# Nanobody variants against a dynein light chain

The target was dynein light chain from Schistosomatidae: MKEYEVAIINSSMPTDVEEYAAQAASEAINMDSDLSSIAHFIKRNFDRKYKTTWQCVVGKNFCGSFTHETGDFIHFKLENLTFLLFRSIKPKTQVLHTDSSSTQ

The starting nanobody and first template, numbered sequentially along its chain: EVQLVESGGGVVQPGGSLRLSCAASGFTLSKYYMYWYRQAAGIERELIAAILDDGGTRYVDSVKGRFTISRDNSENTMYLQMNSLRAEDTGLYYCARFGLVYRDGRPIIAPIWGQGTLVTVSS

Backbone model:
């Protein structure tokens, strides 16, 4: 078993959630998975453990722009990989049966 | 405060069985990935088994088919059933949870250990 240095670049998460993110990333790397499998493992575990809907990006060199739920964002490095994990904003909608082709 | 307490170690003959327990406090065990490690004299702790928060299990080849990791969420306790024990299974057995620890102000994802329970396999 290996210890991994974690560089938290930016986070709005509580400490226990940051810890779980690092735990999930370390387990995914130890499973000898490709990058898409690593991202999927982390996203799947966050969707199951916390509210939906999480997104995860894993790679060595990438840029991104996104909107996330308050408190539900972390950008960190572990080994030679960078992780971006956040919970997507869900629009608040109601399904209404009104006539009309009104446009917002 | 997170604490892990191992128990169930003892002296057993080759081919025998033992069941180890890891009682957790300060956190809900089933919400985390949990691990069993062992340490023989003069060597580093080695991973032997894992149970993920979804119940999935992993084993190293040397114990596969002989050891079974499990947990009882109502007792907040993890177990290691060890069958067909061999002399090379002798060692101090630890349960672990990974956590963020700070060393020299830098965060490291590292195991949080219990005190260990000794298993001796000898004839």
């Amino acid at each position: 078993m290996k210890e991994y240095e974690v560089a938290i670049i930016n986070s709005s998460m509580p400490t226990d959630v940051e810890e779980y993110a690092a735990q999930a990333a370390s387990e995914a790397i130890n499973m000898d998975s490709d990058l898409s499998s690593i991202a999927h493992f982390i996203k799947r575990n966050f969707d199951r453990k916390y509210k939906t809907t999480w997104q995860c990006v894993v790679g060595k060199n990438f840029c991104g722009s996104f909107t996330h739920e308050t408190g539900d964002f972390i950008h960190f490095k572990l080994e030679n990989l960078t992780f971006l994990l956040f919970r997507s904003i869900k629009p608040k909608t109601q399904v209404l049966h009104t006539d009309s082709s009104s446009t917002q | 405060e997170v604490q892990l307490v191992e128990s169930g170690g003892g002296v057993v003959q080759p081919g025998g069985s033992l069941r180890l327990s890891c009682a957790a406090s300060g956190f809900t065990l089933s919400k985390y990935y949990m691990y069993w490690y062992r340490q023989a004299a003069g060597i580093e702790r080695e991973l032997i088994a894992a149970i993920l928060d979804d119940g999935g299990t992993r084993y190293v080849d040397s114990v596969k088919g002989r050891f079974t990791i499990s947990r009882d969420n109502s007792e907040n306790t993890m177990y290691l059933q060890m069958n067909s024990l061999r002399a090379e299974d002798t060692g101090l057995y630890y349960c672990a949870r990974f956590g963020l620890v700070y060393r020299d102000g830098r965060p490291i994802i590292a195991p949080i250990w219990g005190q260990g329970t000794l298993v001796t396999v000898s004839s």

All structures and effects on binding were computed rather than measured, and may be mistaken.

1. G99R with I109R greatly reduced predicted binding. In the template's CDR3, Ile109 paired its backbone with target Tyr4 and lay against Tyr4, Val6, Ala22, Gln23 and Ser26, while Gly99 only grazed target Glu19. The variant could not be placed reliably, but a long, charged arginine probably suited the partly hydrophobic site of Ile109 poorly.

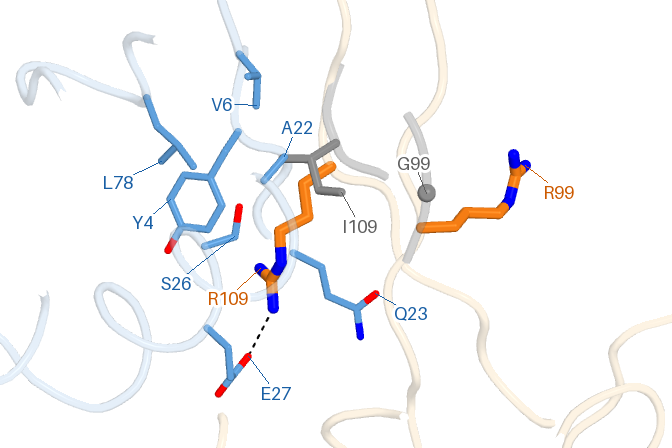
I109R and G99R near target Tyr4, Val6 and Ala22, with old side chains gray, new ones orange and target residues blue. These views use one predicted model apiece and draw its polar contacts as dashes; the text goes by what most predictions agree on, which may be fewer bonds.

2. The modelled interface deteriorated sharply with Y32S, Y33D, R58G and G99A. In CDR1, Tyr32 had touched target Gln23, and Tyr33 had covered target Tyr20, Gln23, Ala24, Glu27 and Phe41. Arg58 in CDR2 had formed a salt bridge with target Glu27. No dependable pose emerged; shortening all three side chains presumably removed much of the packing on the target's helices.

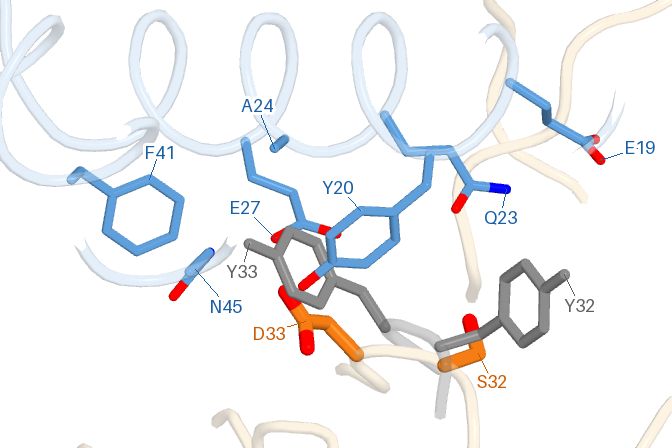
Y33D and Y32S beside target Tyr20, Gln23, Glu27 and Phe41.

3. R97Y and R103Y were expected to reduce affinity. These CDR3 arginines had formed salt bridges with target Glu19 and Glu3, respectively. Tyrosine cannot supply that charge, although the variant's uncertain placement left open whether either bridge mattered.

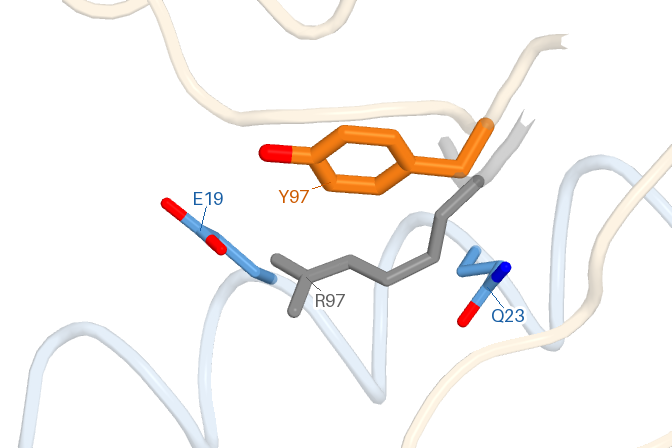
R97Y beside target Glu19 and Gln23.

4. Predicted binding was reduced by Y33V with P111V. Besides its packing, Tyr33 had hydrogen-bonded to target Asn45, and Pro111 in CDR3 had rested on target Met1. Valine has neither tyrosine's reach nor proline's ring constraint, but no reliable pose showed which change counted.

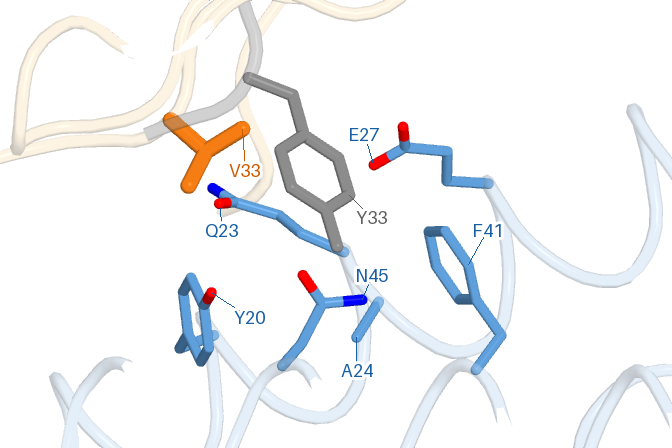
Y33V among target Tyr20, Gln23, Phe41 and Asn45.

5. Combining K31R, D53T, L100I and R103K strongly reduced predicted binding. Asp53 in CDR2 had hydrogen-bonded to target Tyr20 and paired with Arg48, while Leu100 in CDR3 had fitted against target Val6, Glu19 and Ala22. The new contacts were unresolved. The mutations at 31 and 103 preserved charge, so the missing carboxylate or altered branching at 100 seemed likelier causes.

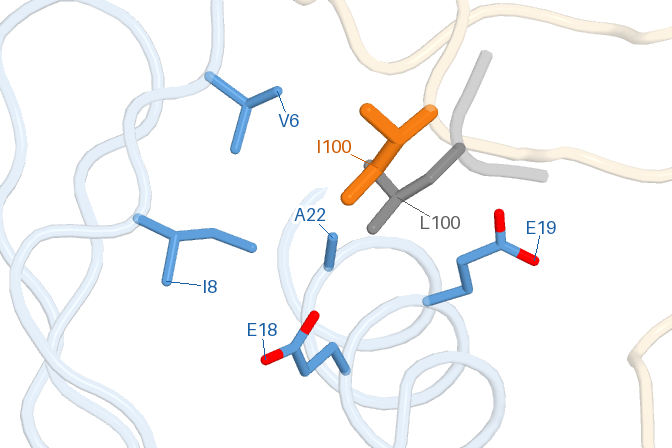
L100I near target Val6, Glu19 and Ala22.

6. With L52V and G99E, the modelled interface deteriorated. Leu52 in CDR2 had leaned on target Phe41, which the shorter valine might not reach. Glutamate at binder position 99 may also have been repelled by target Glu19, though the pose was too uncertain to tell.

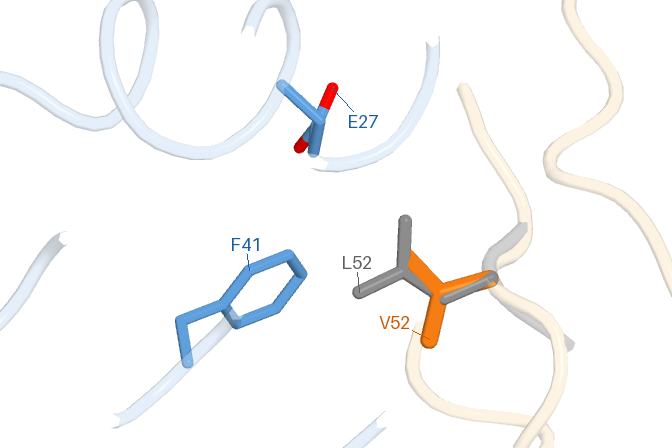
L52V laid onto the template's pose, near target Glu27 and Phe41.

7. R58H with P107N reduced predicted binding. Arg58 had reached target Glu27 and Met31, and Pro107 in CDR3 had shared a backbone hydrogen bond with target Val6. Histidine is shorter than arginine and mostly neutral, and asparagine might loosen the loop, but without a credible pose the cause remained unclear.

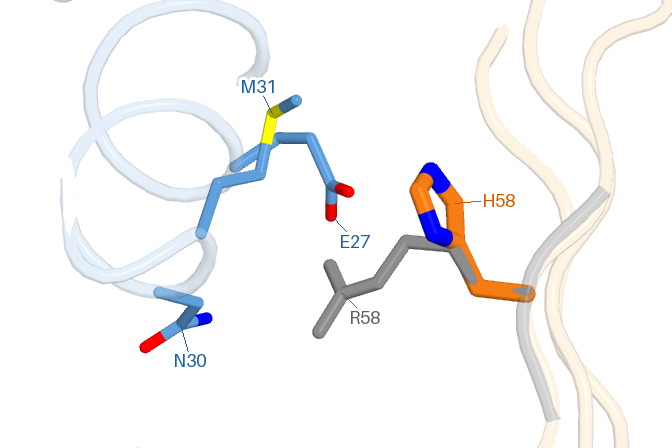
R58H superimposed on the template's pose, near target Glu27, Asn30 and Met31.

8. The variant carrying R58Y and L100T was expected to reduce affinity considerably. It gave up the charge facing target Glu27 and put a small polar residue where Leu100 had met target Val6 and Ala22. Its position was poorly defined, but lost hydrophobic packing would fit with variant 5, which also altered Leu100.

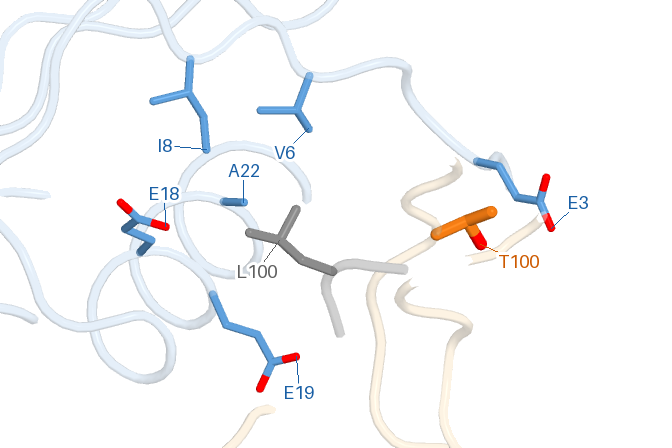
L100T laid onto the template's pose, near target Val6, Glu19 and Ala22.

9. Y33E, R97K, F98H and R103K together reduced predicted binding. Both lysines kept a positive charge, whereas histidine was more polar than Phe98, the CDR3 residue that had contacted target Met1. Glutamate at binder position 33 may have been unwelcome beside target Glu27, although no trustworthy pose confirmed this.

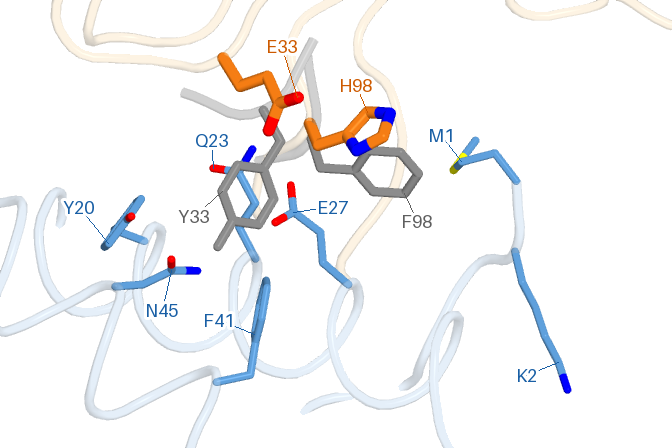
Y33E and F98H near target Met1, Gln23, Glu27 and Phe41.

10. After Y32F and I108E, the modelled interface deteriorated markedly, and no pose could be assigned with confidence. Tyr32, beside target Gln23, lost only its hydroxyl. Ile108 in CDR3 had lain against target Glu5, so a carboxylate there plausibly introduced repulsion.

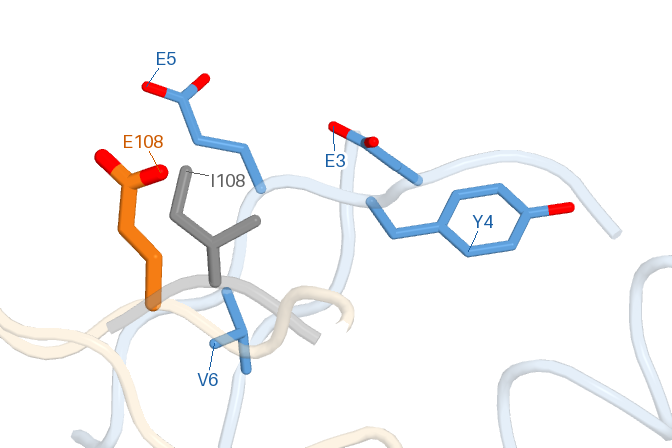
I108E alongside target Glu3, Tyr4, Glu5 and Val6.

11. Pairing Y33V with I109R greatly reduced predicted binding. Both original residues had packed broadly, on neighbouring patches that shared target Gln23. The variant's orientation was unsettled, but the loss exceeded that of variant 4, which also carried Y33V, adding to the suspicion against arginine at 109.

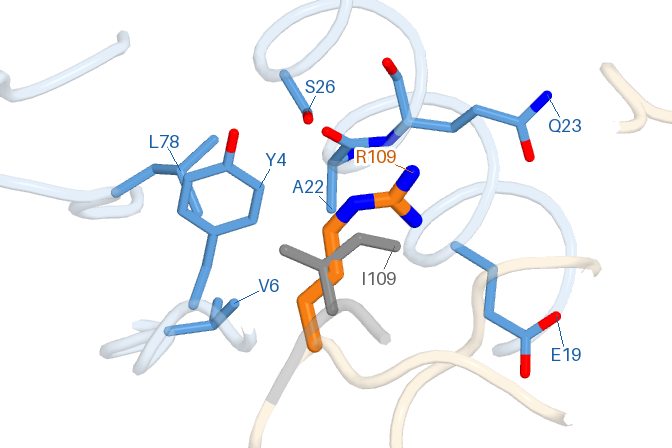
I109R among target Tyr4, Val6, Ala22, Gln23 and Ser26.

12. D53T and R58L were expected to reduce affinity substantially. CDR2 lost the charges that had paired with target Arg48 and Glu27. No firm pose resulted, and losing both salt bridges at once may have been more than this template could tolerate.

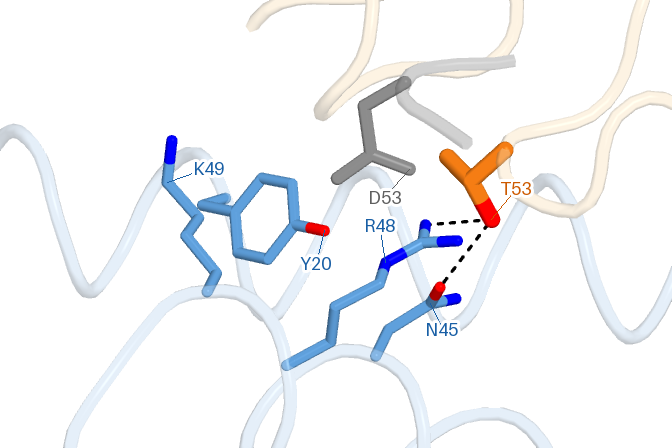
D53T near target Tyr20, Asn45, Arg48 and Lys49.

13. With K31L, Y33F, F98P and P107F, predicted binding improved, and this variant became the template. Phe33 lost the contacts with target Asn45 and Tyr20 but retained Gln23, Ala24, Glu27 and Phe41. Pro98 reached target Gln23 as well as Met1, while Leu31 and Phe107 kept their backbone bonds to target Lys49 and Val6. Binder Tyr35 and Tyr37 made new contacts with target Met1. Proline may have helped shape CDR3, but no mutation was tested alone.

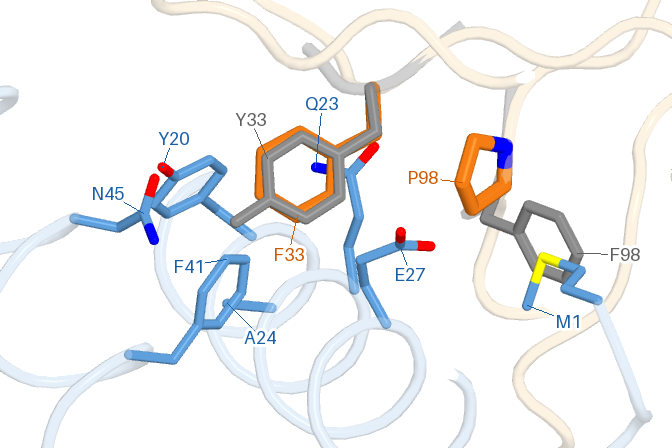
Y33F and F98P near target Met1, Gln23, Glu27 and Phe41.

14. The modelled interface deteriorated with R97K and P111K. Lys97 failed to maintain arginine's salt bridge to target Glu19, and Lys111 only brushed target Met1, where proline had packed against both Met1 and Glu3. The new contacts of binder Tyr35 and Tyr37 also disappeared, suggesting a disturbed fit around the target's amino terminus.

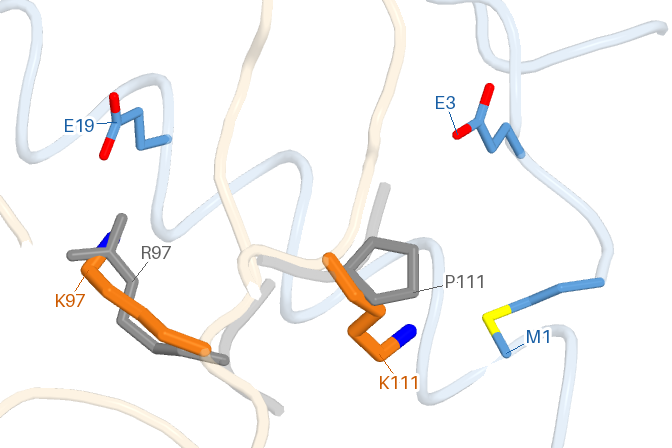
P111K and R97K beside target Met1, Glu3 and Glu19.

15. R103Y with F107I left predicted binding essentially unchanged, so the template was kept. Tyr103 lost the salt bridge to target Glu3, while Ile107 retained the backbone bond to target Val6 and added packing there. Either the bridge contributed little or the changes offset each other.

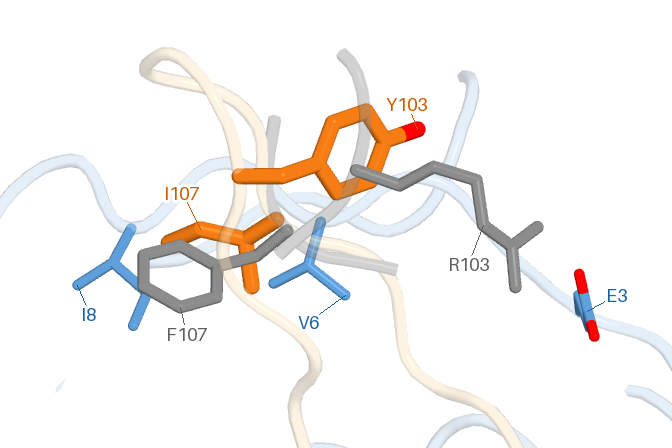
F107I and R103Y near target Glu3, Val6 and Ile8.

16. V101F and R106G, both in CDR3, were expected to enhance affinity and were carried forward. The local contacts did not explain this: neither residue at 101 steadily touched the target, and Gly106 gave up a salt bridge to target Glu5. Elsewhere, framework Leu47 gained target Asn30 and Met31, and Arg58 paired with target Asp32, although Arg97 lost target Glu19. A more flexible loop may have let the nanobody settle differently.

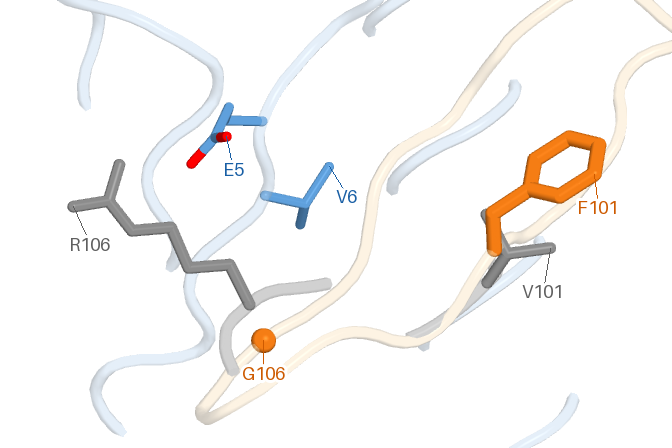
R106G and V101F near target Glu5 and Val6.

17. Predicted binding was about the same with F33T and R58F, and neither was retained. Thr33 traded broad aromatic packing for contact and a hydrogen bond with target Glu27. Phe58 kept target Met31 but lost the salt bridges to Glu27 and Asp32. New packing by binder Leu52 and Ile108 may have compensated; in this combination, neither original side chain appeared essential.

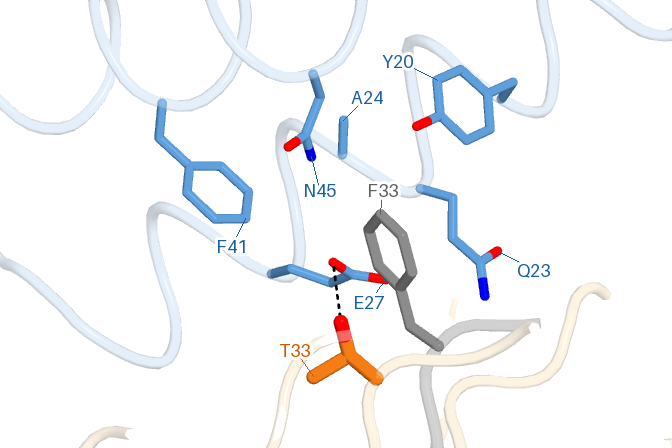
F33T among target Tyr20, Gln23, Glu27 and Phe41.

18. Y35N, D54E, R58Y and Y102R made no clear difference to predicted binding, and the template stood. Asn35 in CDR1 preserved the hydrogen bond to target Glu27. In CDR2, Glu54 lost the salt bridge to target Arg48, and Tyr58 held only target Met31. Arg102 in CDR3 turned a hydrogen bond with target Glu19 into a salt bridge, possibly balancing those losses.

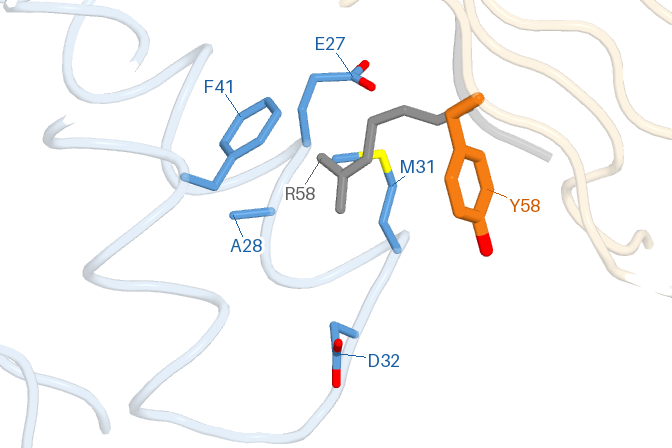
R58Y near target Glu27, Met31, Asp32 and Phe41.

19. With Y102D and F107P, the modelled interface improved, and both mutations were kept. Asp102 lost the hydrogen bond to target Glu19, and Pro107 gave up phenylalanine's contacts with target Val6, Ile8 and Ala22. The pose shifted, however: the backbone of Gly99 bonded to target Glu3, Leu100 met target Tyr4, and Phe33 regained a backbone bond with target Gln23. The gain probably came from this rearrangement, since the mutated residues themselves made little contact.

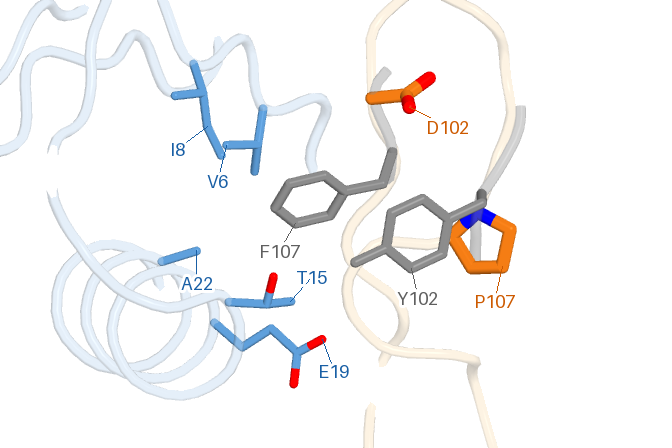
F107P and Y102D near target Val6, Ile8, Glu19 and Ala22.

Variant 19 was the best overall, with predicted binding far better than at the start: EVQLVESGGGVVQPGGSLRLSCAASGFTLSLYFMYWYRQAAGIERELIAAILDDGGTRYVDSVKGRFTISRDNSENTMYLQMNSLRAEDTGLYYCARPGLFDRDGGPIIAPIWGQGTLVTVSS

It differed from the starting nanobody by K31L, Y33F, F98P, V101F, Y102D and R106G, and its interface was modelled with moderate confidence.

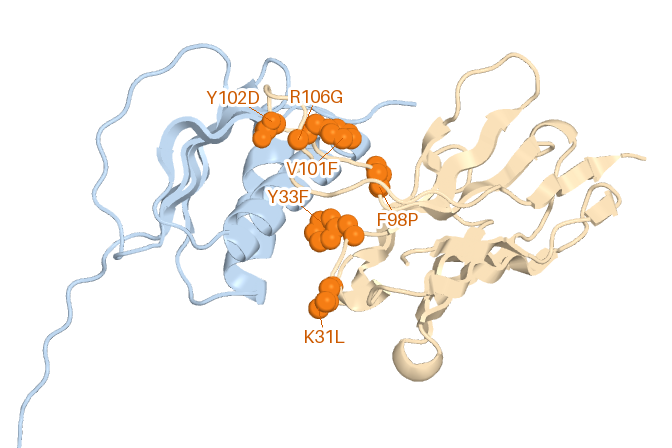
The final complex, with the target pale blue, the binder pale orange and side chains that differ from the start as orange spheres.

On the target's helices, the predictions favored hydrophobic packing edged by polar contacts. Binder Phe33 covered the patch around target Ala24 and Phe41, supported by Leu52, with Leu47 on target Met31. Tyr35 and Arg58 complemented target Glu27, while the acidic Asp53 and Asp54 faced target Lys49 and Arg48. Threonine at 33 and aromatic residues at 58 were tolerated in particular combinations.

In CDR3, they favored nonpolar side chains at 100, 108 and 109, spanning target Tyr4, Val6 and the helix from Glu19 to Gln23, with the backbone of Phe101 paired to target Tyr4 and Val6. Several of this loop's salt bridges appeared dispensable. The predictions argued against introducing charge at 108 or 109, placing an acid or valine at 33, and replacing Asp53, Gly99 or Leu100, although each of these changes was seen only alongside other mutations.